The target is a peptidoglycan binding-like domain-containing protein from Streptomyces.

Target sequence: MNPCDDYAAVETAAGTVWLPVCSGTDTTCELRWEHQGPEHKSPAALALQVSLNQCYNQGLTEDGYFGPVTEAALKRVQAQIGAFVDGVYGPFTRDAMLHAGTWGDERIRYNGPGGT

Starting antibody, numbered sequentially along each chain: VH: EVQLQESGPSLVKPSQTLSLTCSVTGDDYIDTLISWIRKFPGNKLEYMGYIDYEGDTYYHPSLKSRISITRDTSKNQYYLQLNSVTTEDTATYYCARNTLIYWGQGTSVTVSS VL: DIVLTQSPATLSVTPGDSVSLSCRASQSVSVYFHWYQQKSHESPRLLIKYISMSMSGIPSRFSGSGSGTDFTLSINSVETEDFGMYFCQQFYSLPWTFGGGTKLEIK

In silico complex, binder last:
Amino acid sequence: MNPCDDYAAVETAAGTVWLPVCSGTDTTCELRWEHQGPEHKSPAALALQVSLNQCYNQGLTEDGYFGPVTEAALKRVQAQIGAFVDGVYGPFTRDAMLHAGTWGDERIRYNGPGGT
Amino acid sequence: EVQLQESGPSLVKPSQTLSLTCSVTGDDYIDTLISWIRKFPGNKLEYMGYIDYEGDTYYHPSLKSRISITRDTSKNQYYLQLNSVTTEDTATYYCARNTLIYWGQGTSVTVSS
Amino acid sequence: DIVLTQSPATLSVTPGDSVSLSCRASQSVSVYFHWYQQKSHESPRLLIKYISMSMSGIPSRFSGSGSGTDFTLSINSVETEDFGMYFCQQFYSLPWTFGGGTKLEIK
């Protein structure tokens, strides 16, 4: 599975959401702690942090650094939503969680490529 | 929701130490990065530094010899200390949370004899 | 230090006009870039985070765009409440820096 390296505004039937992507617009990608220092920022990790804060009140510093604090927050959210608690953002966690909408404080589920 | 409020003296004499407090309220569970920013007369903003949830600090290089940022997590309060002030330190001082997403209302400080 | 250059320094408009404010960074800041509004006697208000993500409660007439080094804040159909100072900010590298500001004022 390719790593997510960016984010995009992705349309769903319920509204437009900010999602981690790779290769421009591909939402089938993963994010995890790569055990690098805070200098290694990712726009994809930033989008995940925004959604964890907005939809699940995780209180993360939205700095684009997927580090141990972001991993721990993702594990808490995975437990809450019934996903595998592995601290890895992938298609299963992507589809199980709510994401930050592009409008205001919207919280919107993404149902995978070709979903509604 | 998250609120930040700065407090401290509005007037400080040159060569003294400026001490300010940022009081944070609201539900904030996991990760706290508190920054201090100041705005000079003439609308120039300067990032001064931060303290993170582990207590680690960053200070702007031009201030590093004079600045200290500390905290009391039991009170959810964060402190700015700026030593040996001059009139050039006259500014409105702000605390902010996260990557400057939430700001306090600011407190005006004049350094004058 | 990364220098942010805002232009114009002052923008005089009539309510109802549409305007664009520019901010240019001396090197790429990726998406780690914010726009703030500051009205007289108020603290800075975050309008748009990460280039283009609108904050809750911000009117839809505000939008952000750009990439890397060149960023634009657009205001479609300026209202009287929009007059004030606008600042850009980068947090790609420390020290985090701000632009010098653009004053939006009534013509």
């Amino acid at each position: 599975m390719n790593p997510c390296d960016d984010y995009a505004a992705v349309e769903t039937a319920a509204g437009t959401v900010w999602l981690p992507v790779c290769s421009g617009t591909d939402t089938t990608c993963e994010l995890r702690w790569e055990h690098q220092g805070p200098e290694h920022k990712s726009p994809a990790a930033l989008a995940l942090q925004v959604s964890l804060n907005q939809c699940y009140n995780q209180g993360l510093t939205e700095d684009g650094y997927f580090g141990p604090v972001t991993e721990a927050a993702l594990k808490r959210v995975q437990a809450q939503i019934g996903a595998f608690v592995d601290g890895v953002y992938g298609p299963f966690t992507r589809d199980a969680m709510l994401h930050a909408g592009t409008w205001g404080d919207e919280r919107i589920r993404y149902n995978g490529p070709g979903g509604t | 929701e998250v609120q930040l409020q700065e407090s401290g003296p509005s007037l400080v004499k040159p060569s003294q130490t400026l001490s300010l407090t940022c009081s944070v309220t609201g539900d904030d569970y996991i990760d706290t990065l508190i920054s201090w920013i100041r705005k000079f007369p003439g609308n120039k903003l300067e990032y001064m530094g931060y303290i993170d949830y582990e207590g680690d600090t960053y200070y702007h290089p031009s201030l590093k010899s004079r600045i200290s940022i500390t905290r009391d997590t039991s009170k959810n309060q964060y402190y700015l200390q700026l030593n040996s002030v001059t009139t050039e330190d006259t500014a409105t001082y702000y605390c902010a949370r996260n990557t400057l997403i939430y700001w306090g209302q600011g407190t005006s400080v004049t350094v004058s004899s | 230090d990364i220098v942010l250059t805002q232009s114009p320094a002052t923008l005089s408009v009539t309510p109802g006009d549409s305007v664009s404010l520019s901010c240019r960074a001396s090197q790429s800041v990726s998406v780690y870039f914010h726009w703030y509004q500051q009205k007289s006697h108020e603290s800075p208000r975050l309008l748009i985070k990460y280039i283009s993500m609108s904050m809750s409660g911000i009117p839809s007439r505000f939008s952000g765009s750009g990439s890397g080094t060149d960023f634009t804040l657009s205001i479609n159909s300026v209202e009287t409440e929009d007059f004030g100072m606008y600042f850009c900010q980068q947090f790609y590298s420390l020290p985090w820096t701000f632009g010098g500001g653009t004053k939006l004022e009534i013509k």

All structures and binding effects here are computed, and confirming them would take experiments.

Q: What do VL Tyr32Gln and VL Ser56Ile do to the starting design?

A: They are predicted to be very harmful, leaving no reliable binding pose. VL Tyr32 in CDR-L1 lay against target Lys41 and Leu46 and hydrogen-bonded to the Ser42 backbone, while VL Ser56 only grazed the target. Losing the ring is a plausible cause.

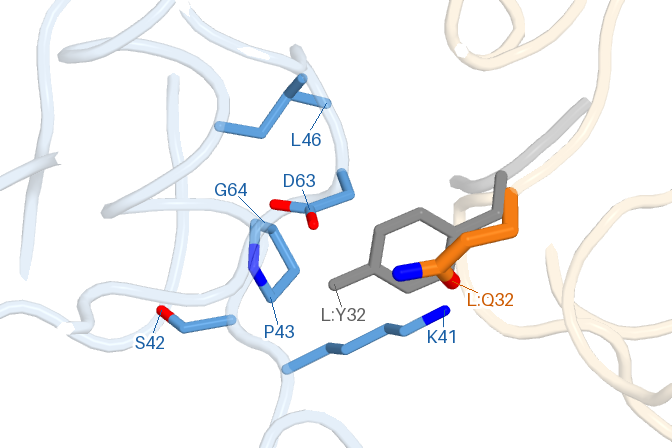
VL Tyr32Gln near target Lys41, Ser42 and Leu46, with the old side chain gray, the new one orange and target residues blue. The close-ups each come from a single predicted structure, whose polar contacts are dashed; some don't hold up in repeat predictions, and the text doesn't count them.

Q: How about VL Tyr32Trp, Phe33Leu and Met53Leu?

A: This round is predicted to be harmful. VL Trp32 reaches target Gly64 but drops the Ser42 hydrogen bond, and VL position 33 makes no steady contact either way. In CDR-L2, VL Leu53 keeps target Trp18 but trades Tyr7 and Val50 for Thr102, perhaps fitting that hydrophobic patch poorly.

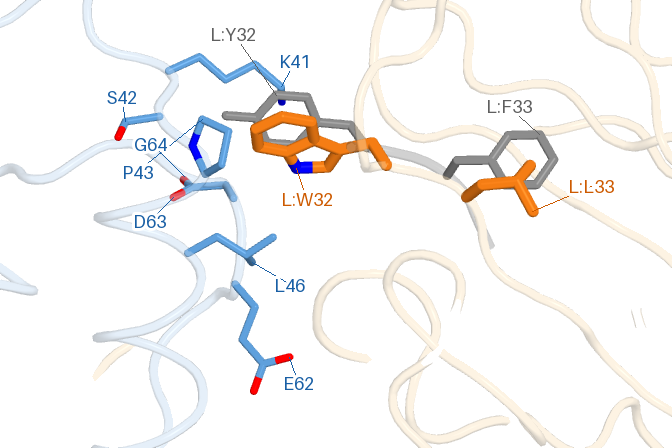
VL Tyr32Trp and Phe33Leu with target Lys41, Leu46 and Gly64.

Q: What follows from VH Asp31Thr, VH Leu33Ile and VL Ser56Ile?

A: The combination is predicted to be severely damaging, and the complex cannot be modelled with confidence. VH Asp31 in CDR-H1 hydrogen-bonded to both the backbone and side chain of target Thr61, which threonine may not reproduce. The other edited residues only skimmed the target.

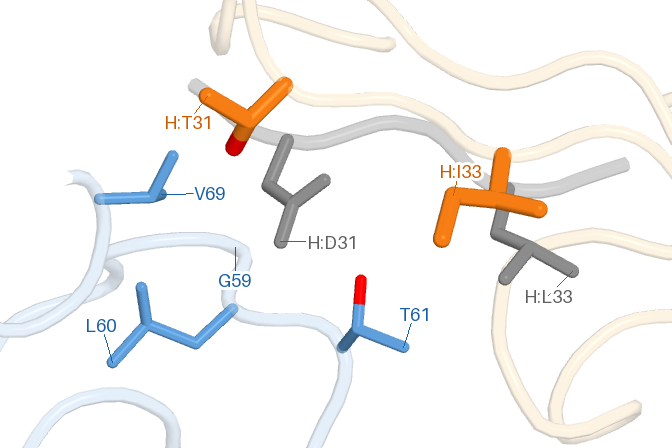
VH Asp31Thr and Leu33Ile beside target Thr61 and Val69.

Q: And VH Thr32Val with VL Tyr32Trp and Ser54Ala?

A: These are predicted to be advantageous, and the variant becomes the current lead. VL Trp32 spreads its larger ring over target Lys41, Ser42, Leu46, Asp63 and Gly64, VL Ala54 meets target Trp103, and VH Val32 has no steady contact. Broader coverage may outweigh a lost hydrogen bond from VL Tyr92 to target Lys41. Tryptophan also appeared in round two, so its companions evidently matter.

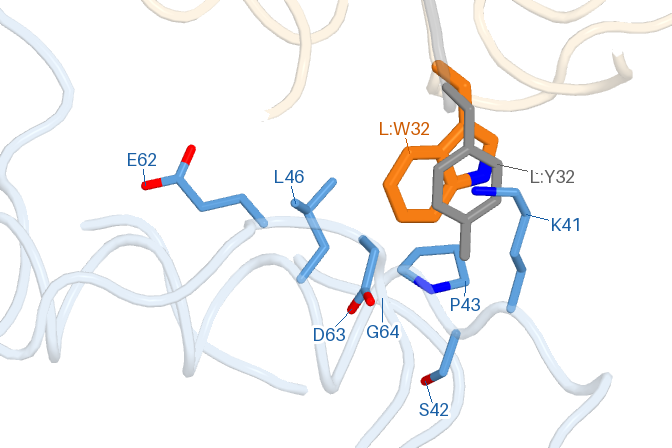
VL Tyr32Trp among target Lys41, Ser42, Leu46, Asp63 and Gly64.

Q: Where do VH Tyr29Pro and VL Tyr92Ser take the current lead?

A: The pair is predicted to be tolerated, with essentially no change, and is not kept. VH Pro29 gives up tyrosine's contact with target Gly59, while the backbone of VL Ser92 hydrogen-bonds to target Lys41. The loss and gain may cancel.

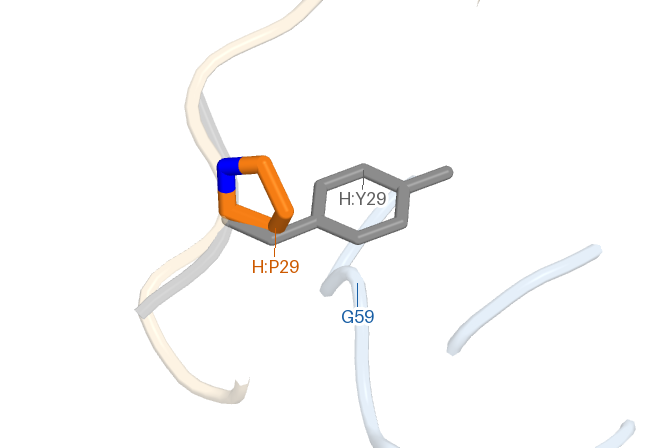
VH Tyr29Pro next to target Gly59.

Q: What happens with VL Trp32Asn and Tyr50Trp?

A: They are predicted to be highly damaging, and no dependable pose emerges. Asparagine has little of the surface VL Trp32 offered. VL Tyr50 sat against target Leu46 and Val50 and hydrogen-bonded to Glu62, an arrangement that tryptophan, bulkier and without a hydroxyl, may disrupt.

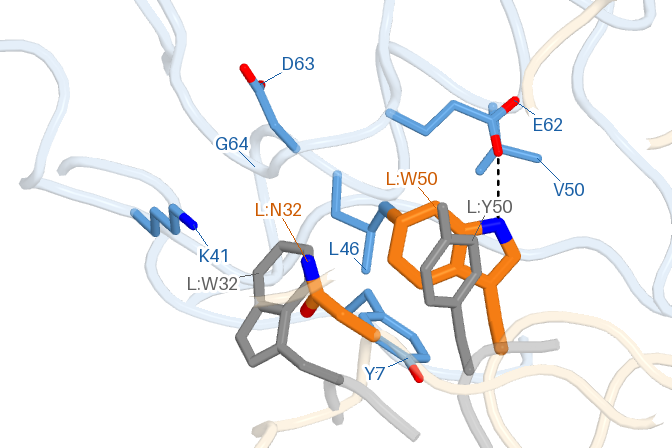
VL Tyr50Trp and Trp32Asn around target Lys41, Leu46, Val50 and Glu62.

Q: How do VH Ile101Gln, VL Met53Phe and VL Ala54Tyr fare?

A: Together they are predicted to be helpful, and all three enter the current lead. VL Phe53 keeps methionine's partners, target Tyr7, Trp18 and Val50, with a ring suited to aromatic neighbours. VL Tyr54 rests against target Thr102 and Trp103 and forms backbone-to-backbone hydrogen bonds with Thr102 and Gly104. VH Gln101 has no steady contact, so CDR-L2 is the likelier source of the gain.

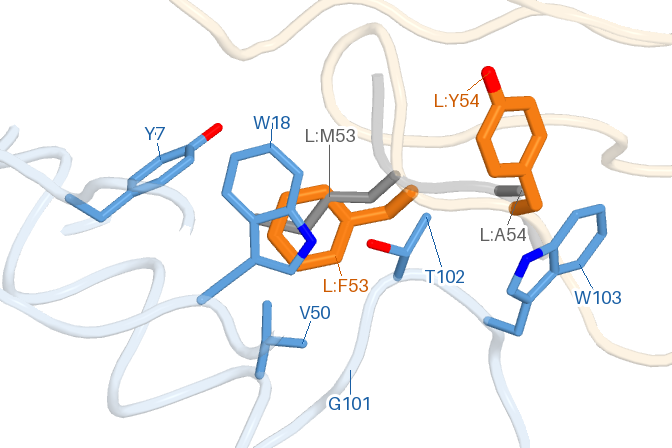
VL Met53Phe and Ala54Tyr with target Tyr7, Trp18, Val50, Thr102 and Trp103.

Q: What about VH Leu33Val, VH Tyr53Lys and VL Tyr54Arg?

A: This set is predicted to be very harmful, with no trustworthy pose. Flexible, positively charged side chains replace the rings that met target Val69 (VH Tyr53) and Trp103 (VL Tyr54), and either loss could matter. VH Leu33 only brushed target Thr61.

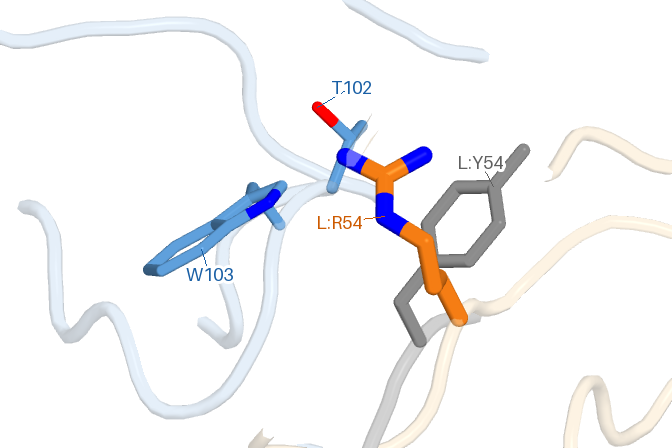
VL Tyr54Arg beside target Thr102 and Trp103.

Q: What is the effect of VH Thr99Tyr with VL Trp32Gln and Tyr92Asp?

A: It is predicted to be severely damaging, and the binder's placement becomes uncertain. As in round one, glutamine removes the ring at VL position 32. Tyrosine might also crowd target Glu62, which VH Thr99 touched, and aspartate removes the VL Tyr92 ring from target Lys41.

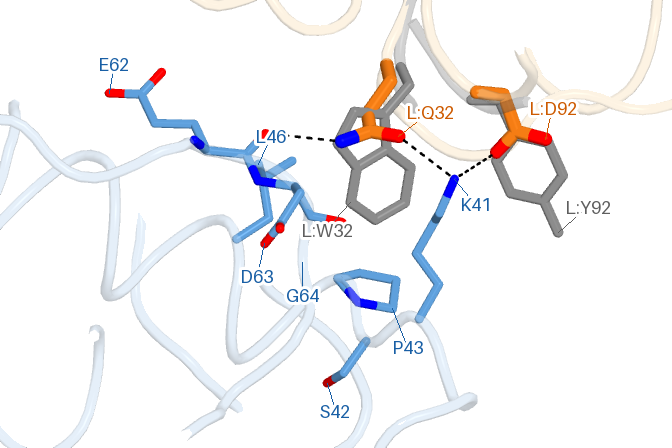
VL Trp32Gln and Tyr92Asp near target Lys41, Leu46 and Asp63.

Q: How does the design respond to VH Tyr29Ser with VL Tyr54Gln and Ser56Gln?

A: The edits are predicted to be strongly harmful. VH Ser29 loses tyrosine's contacts with target Asn57 and Gly59. VL Gln54 still touches target Trp103 but lacks the backbone bonds to Thr102 and Gly104. A new hydrogen bond from VL Gln56 to target Asp105 apparently cannot compensate.

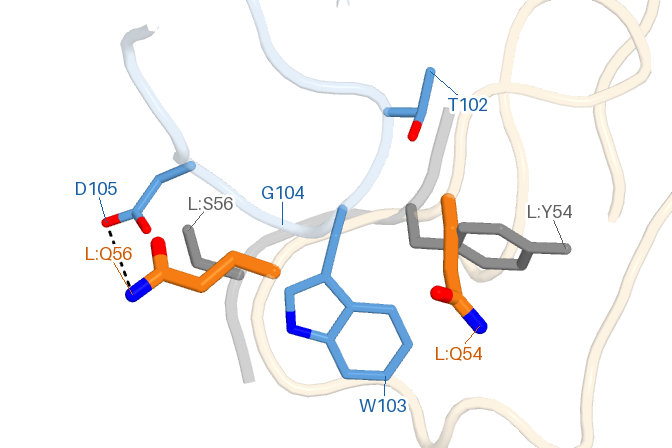
VL Tyr54Gln and Ser56Gln along target Thr102, Trp103, Gly104 and Asp105.

Q: What comes of VH Asn98Asp with VL Tyr54Ile and Tyr92Glu?

A: This round is predicted to be very damaging. In CDR-H3, VH Asp98 loses asparagine's hydrogen bond to the target Gly59 backbone and brings negative charge toward an already acidic loop. VL Ile54 holds target Trp103 and Gly104 but releases Thr102. VL Glu92 does gain a backbone hydrogen bond to target Lys41.

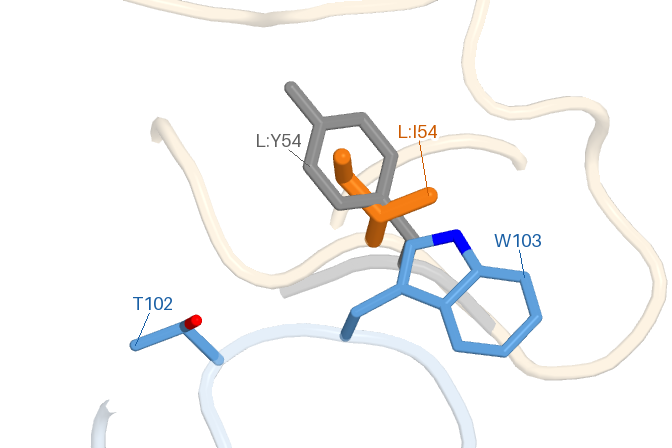
VL Tyr54Ile with target Thr102 and Trp103.

Q: And VL Val31Leu, Tyr54Leu and Met55Phe?

A: They are predicted to be highly harmful, yielding no convincing pose. Besides the loss of the VL Tyr54 ring, larger side chains arrive at VL position 31, against target Tyr7, and VL position 55, near target Gly104. Crowding is possible, but the cause is unresolved.

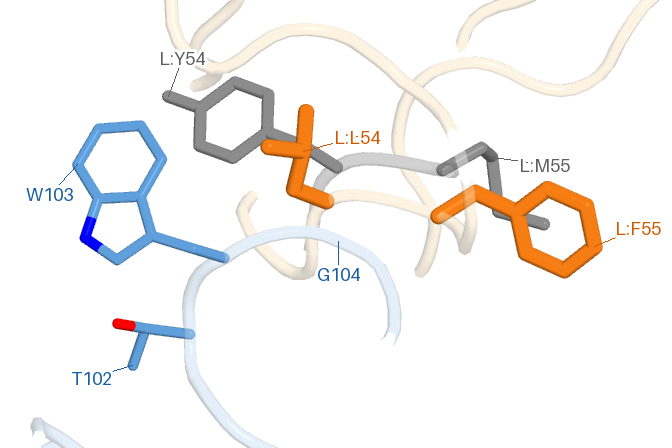
VL Tyr54Leu and Met55Phe near target Thr102, Trp103 and Gly104.

Q: What do VL Phe53Leu, Tyr54Ser and Ser93Glu bring?

A: The trio is predicted to be strongly damaging. VL Leu53 again abandons target Tyr7 and Val50 for Thr102, as in round two. VL Ser54 keeps target Trp103 and Gly104 but loses Thr102, and VL Glu93 makes no steady contact. The repeated shift suggests leucine fits position 53 poorly.

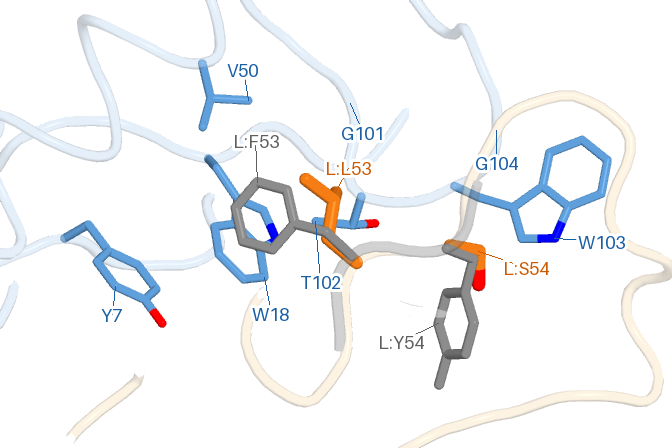
VL Phe53Leu and Tyr54Ser with target Tyr7, Trp18, Val50, Thr102 and Trp103.

Q: How about VH Gln101Leu with VL Trp32Phe and Tyr54Ser?

A: These are predicted to be very harmful. VL Phe32 still covers target Lys41, Leu46 and Asp63, but VL Ser54 now merely grazes target Gly104, and VH Leu101 hardly reaches target Glu62. VL Tyr50 also loses its hydrogen bond to the target Glu62 backbone, suggesting wider loosening.

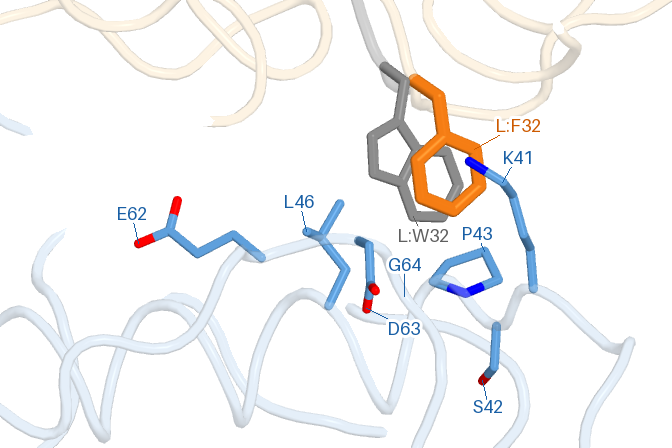
VL Trp32Phe among target Lys41, Leu46, Asp63 and Gly64.

Q: What happens with VH Tyr29Arg and VL Tyr54Glu?

A: The pair is predicted to be severely harmful, and no reliable complex is found. Charged side chains replace the rings that met target Asn57 and Gly59 (VH Tyr29) and Thr102 and Trp103 (VL Tyr54). Glutamate might also be repelled by nearby target Asp105.

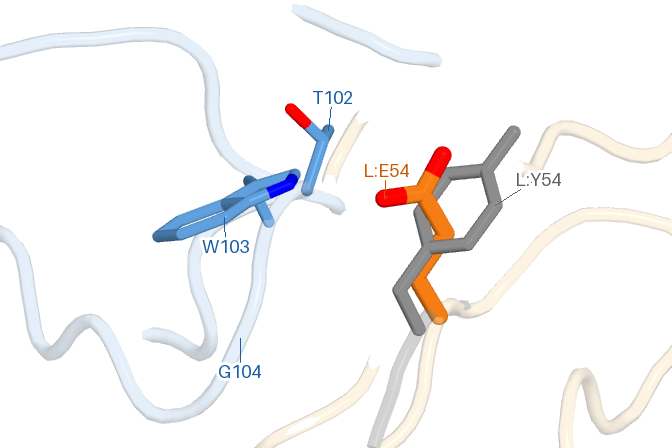
VL Tyr54Glu beside target Thr102, Trp103 and Gly104.

Q: Where do VL Ser52Thr and Tyr92His lead?

A: They are predicted to be advantageous, and both join the current lead. VL Thr52 settles against target Trp18, which serine only brushed, plausibly through its extra methyl group. VL His92 touches target Lys41 less than tyrosine did, so contacts do not explain any benefit there.

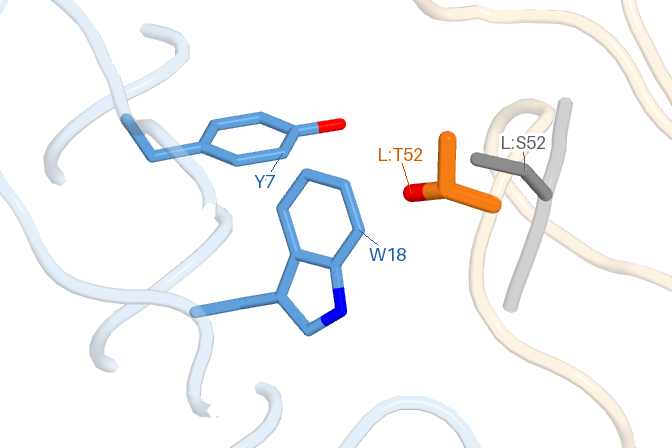
VL Ser52Thr with target Tyr7 and Trp18.

Q: What do VH Asp31Phe with VL Trp32Val and Tyr54Val do?

A: They are predicted to be very damaging, leaving no credible pose. Phenylalanine cannot make the side-chain hydrogen bonding that VH Asp31 offered target Thr61, and the small valines probably cannot cover target Leu46 and Trp103 as the VL rings did.

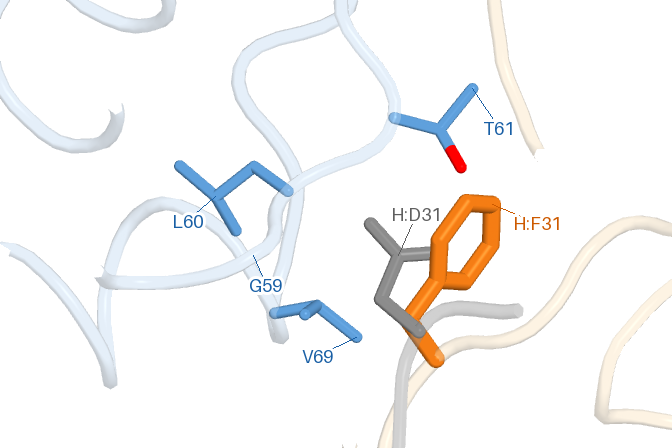
VH Asp31Phe laid onto the earlier design's pose, near target Leu60, Thr61 and Val69.

The best design is the one from round sixteen, predicted to bind far better than the start, with a confidently modelled interface. It carries VH Thr32Val and Ile101Gln, plus VL Tyr32Trp, Ser52Thr, Met53Phe, Ser54Tyr and Tyr92His.

Final sequence: VH: EVQLQESGPSLVKPSQTLSLTCSVTGDDYIDVLISWIRKFPGNKLEYMGYIDYEGDTYYHPSLKSRISITRDTSKNQYYLQLNSVTTEDTATYYCARNTLQYWGQGTSVTVSS VL: DIVLTQSPATLSVTPGDSVSLSCRASQSVSVWFHWYQQKSHESPRLLIKYITFYMSGIPSRFSGSGSGTDFTLSINSVETEDFGMYFCQQFHSLPWTFGGGTKLEIK

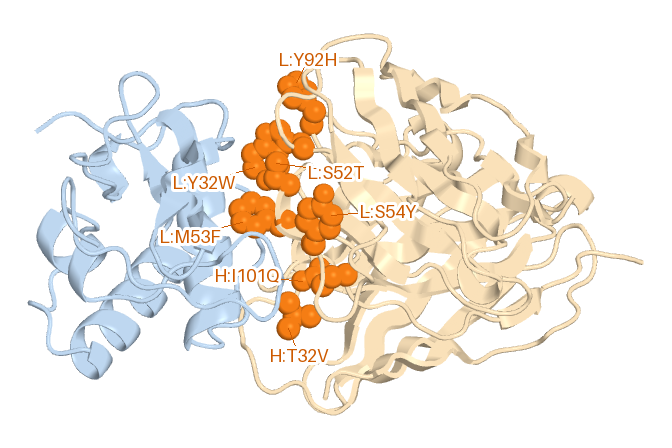
The final complex, with the target pale blue, the binder pale orange and side chains that differ from the start as orange spheres.

So what does this target want? The predictions favor aromatic coverage from the light chain: VL Trp32 over target Lys41 and Leu46, VL Phe53 against target Tyr7, Trp18 and Val50, and VL Tyr54 along target Thr102 to Gly104. Small VL Thr52 adds contact with target Trp18. They also favor keeping the polar anchors: VH Asp31 on target Thr61, and VL Tyr50 and the salt-bridging VL Lys49 on target Glu62, although Lys49 was never varied. VH position 29 and VL position 92 appear more forgiving.

The predictions argue against non-aromatic residues at VL position 32, leucine at VL position 53, and replacing VL Tyr54 or VH Asp31. Every round combined edits, so these preferences are inferred from recurring patterns, and no single edit's effect is isolated.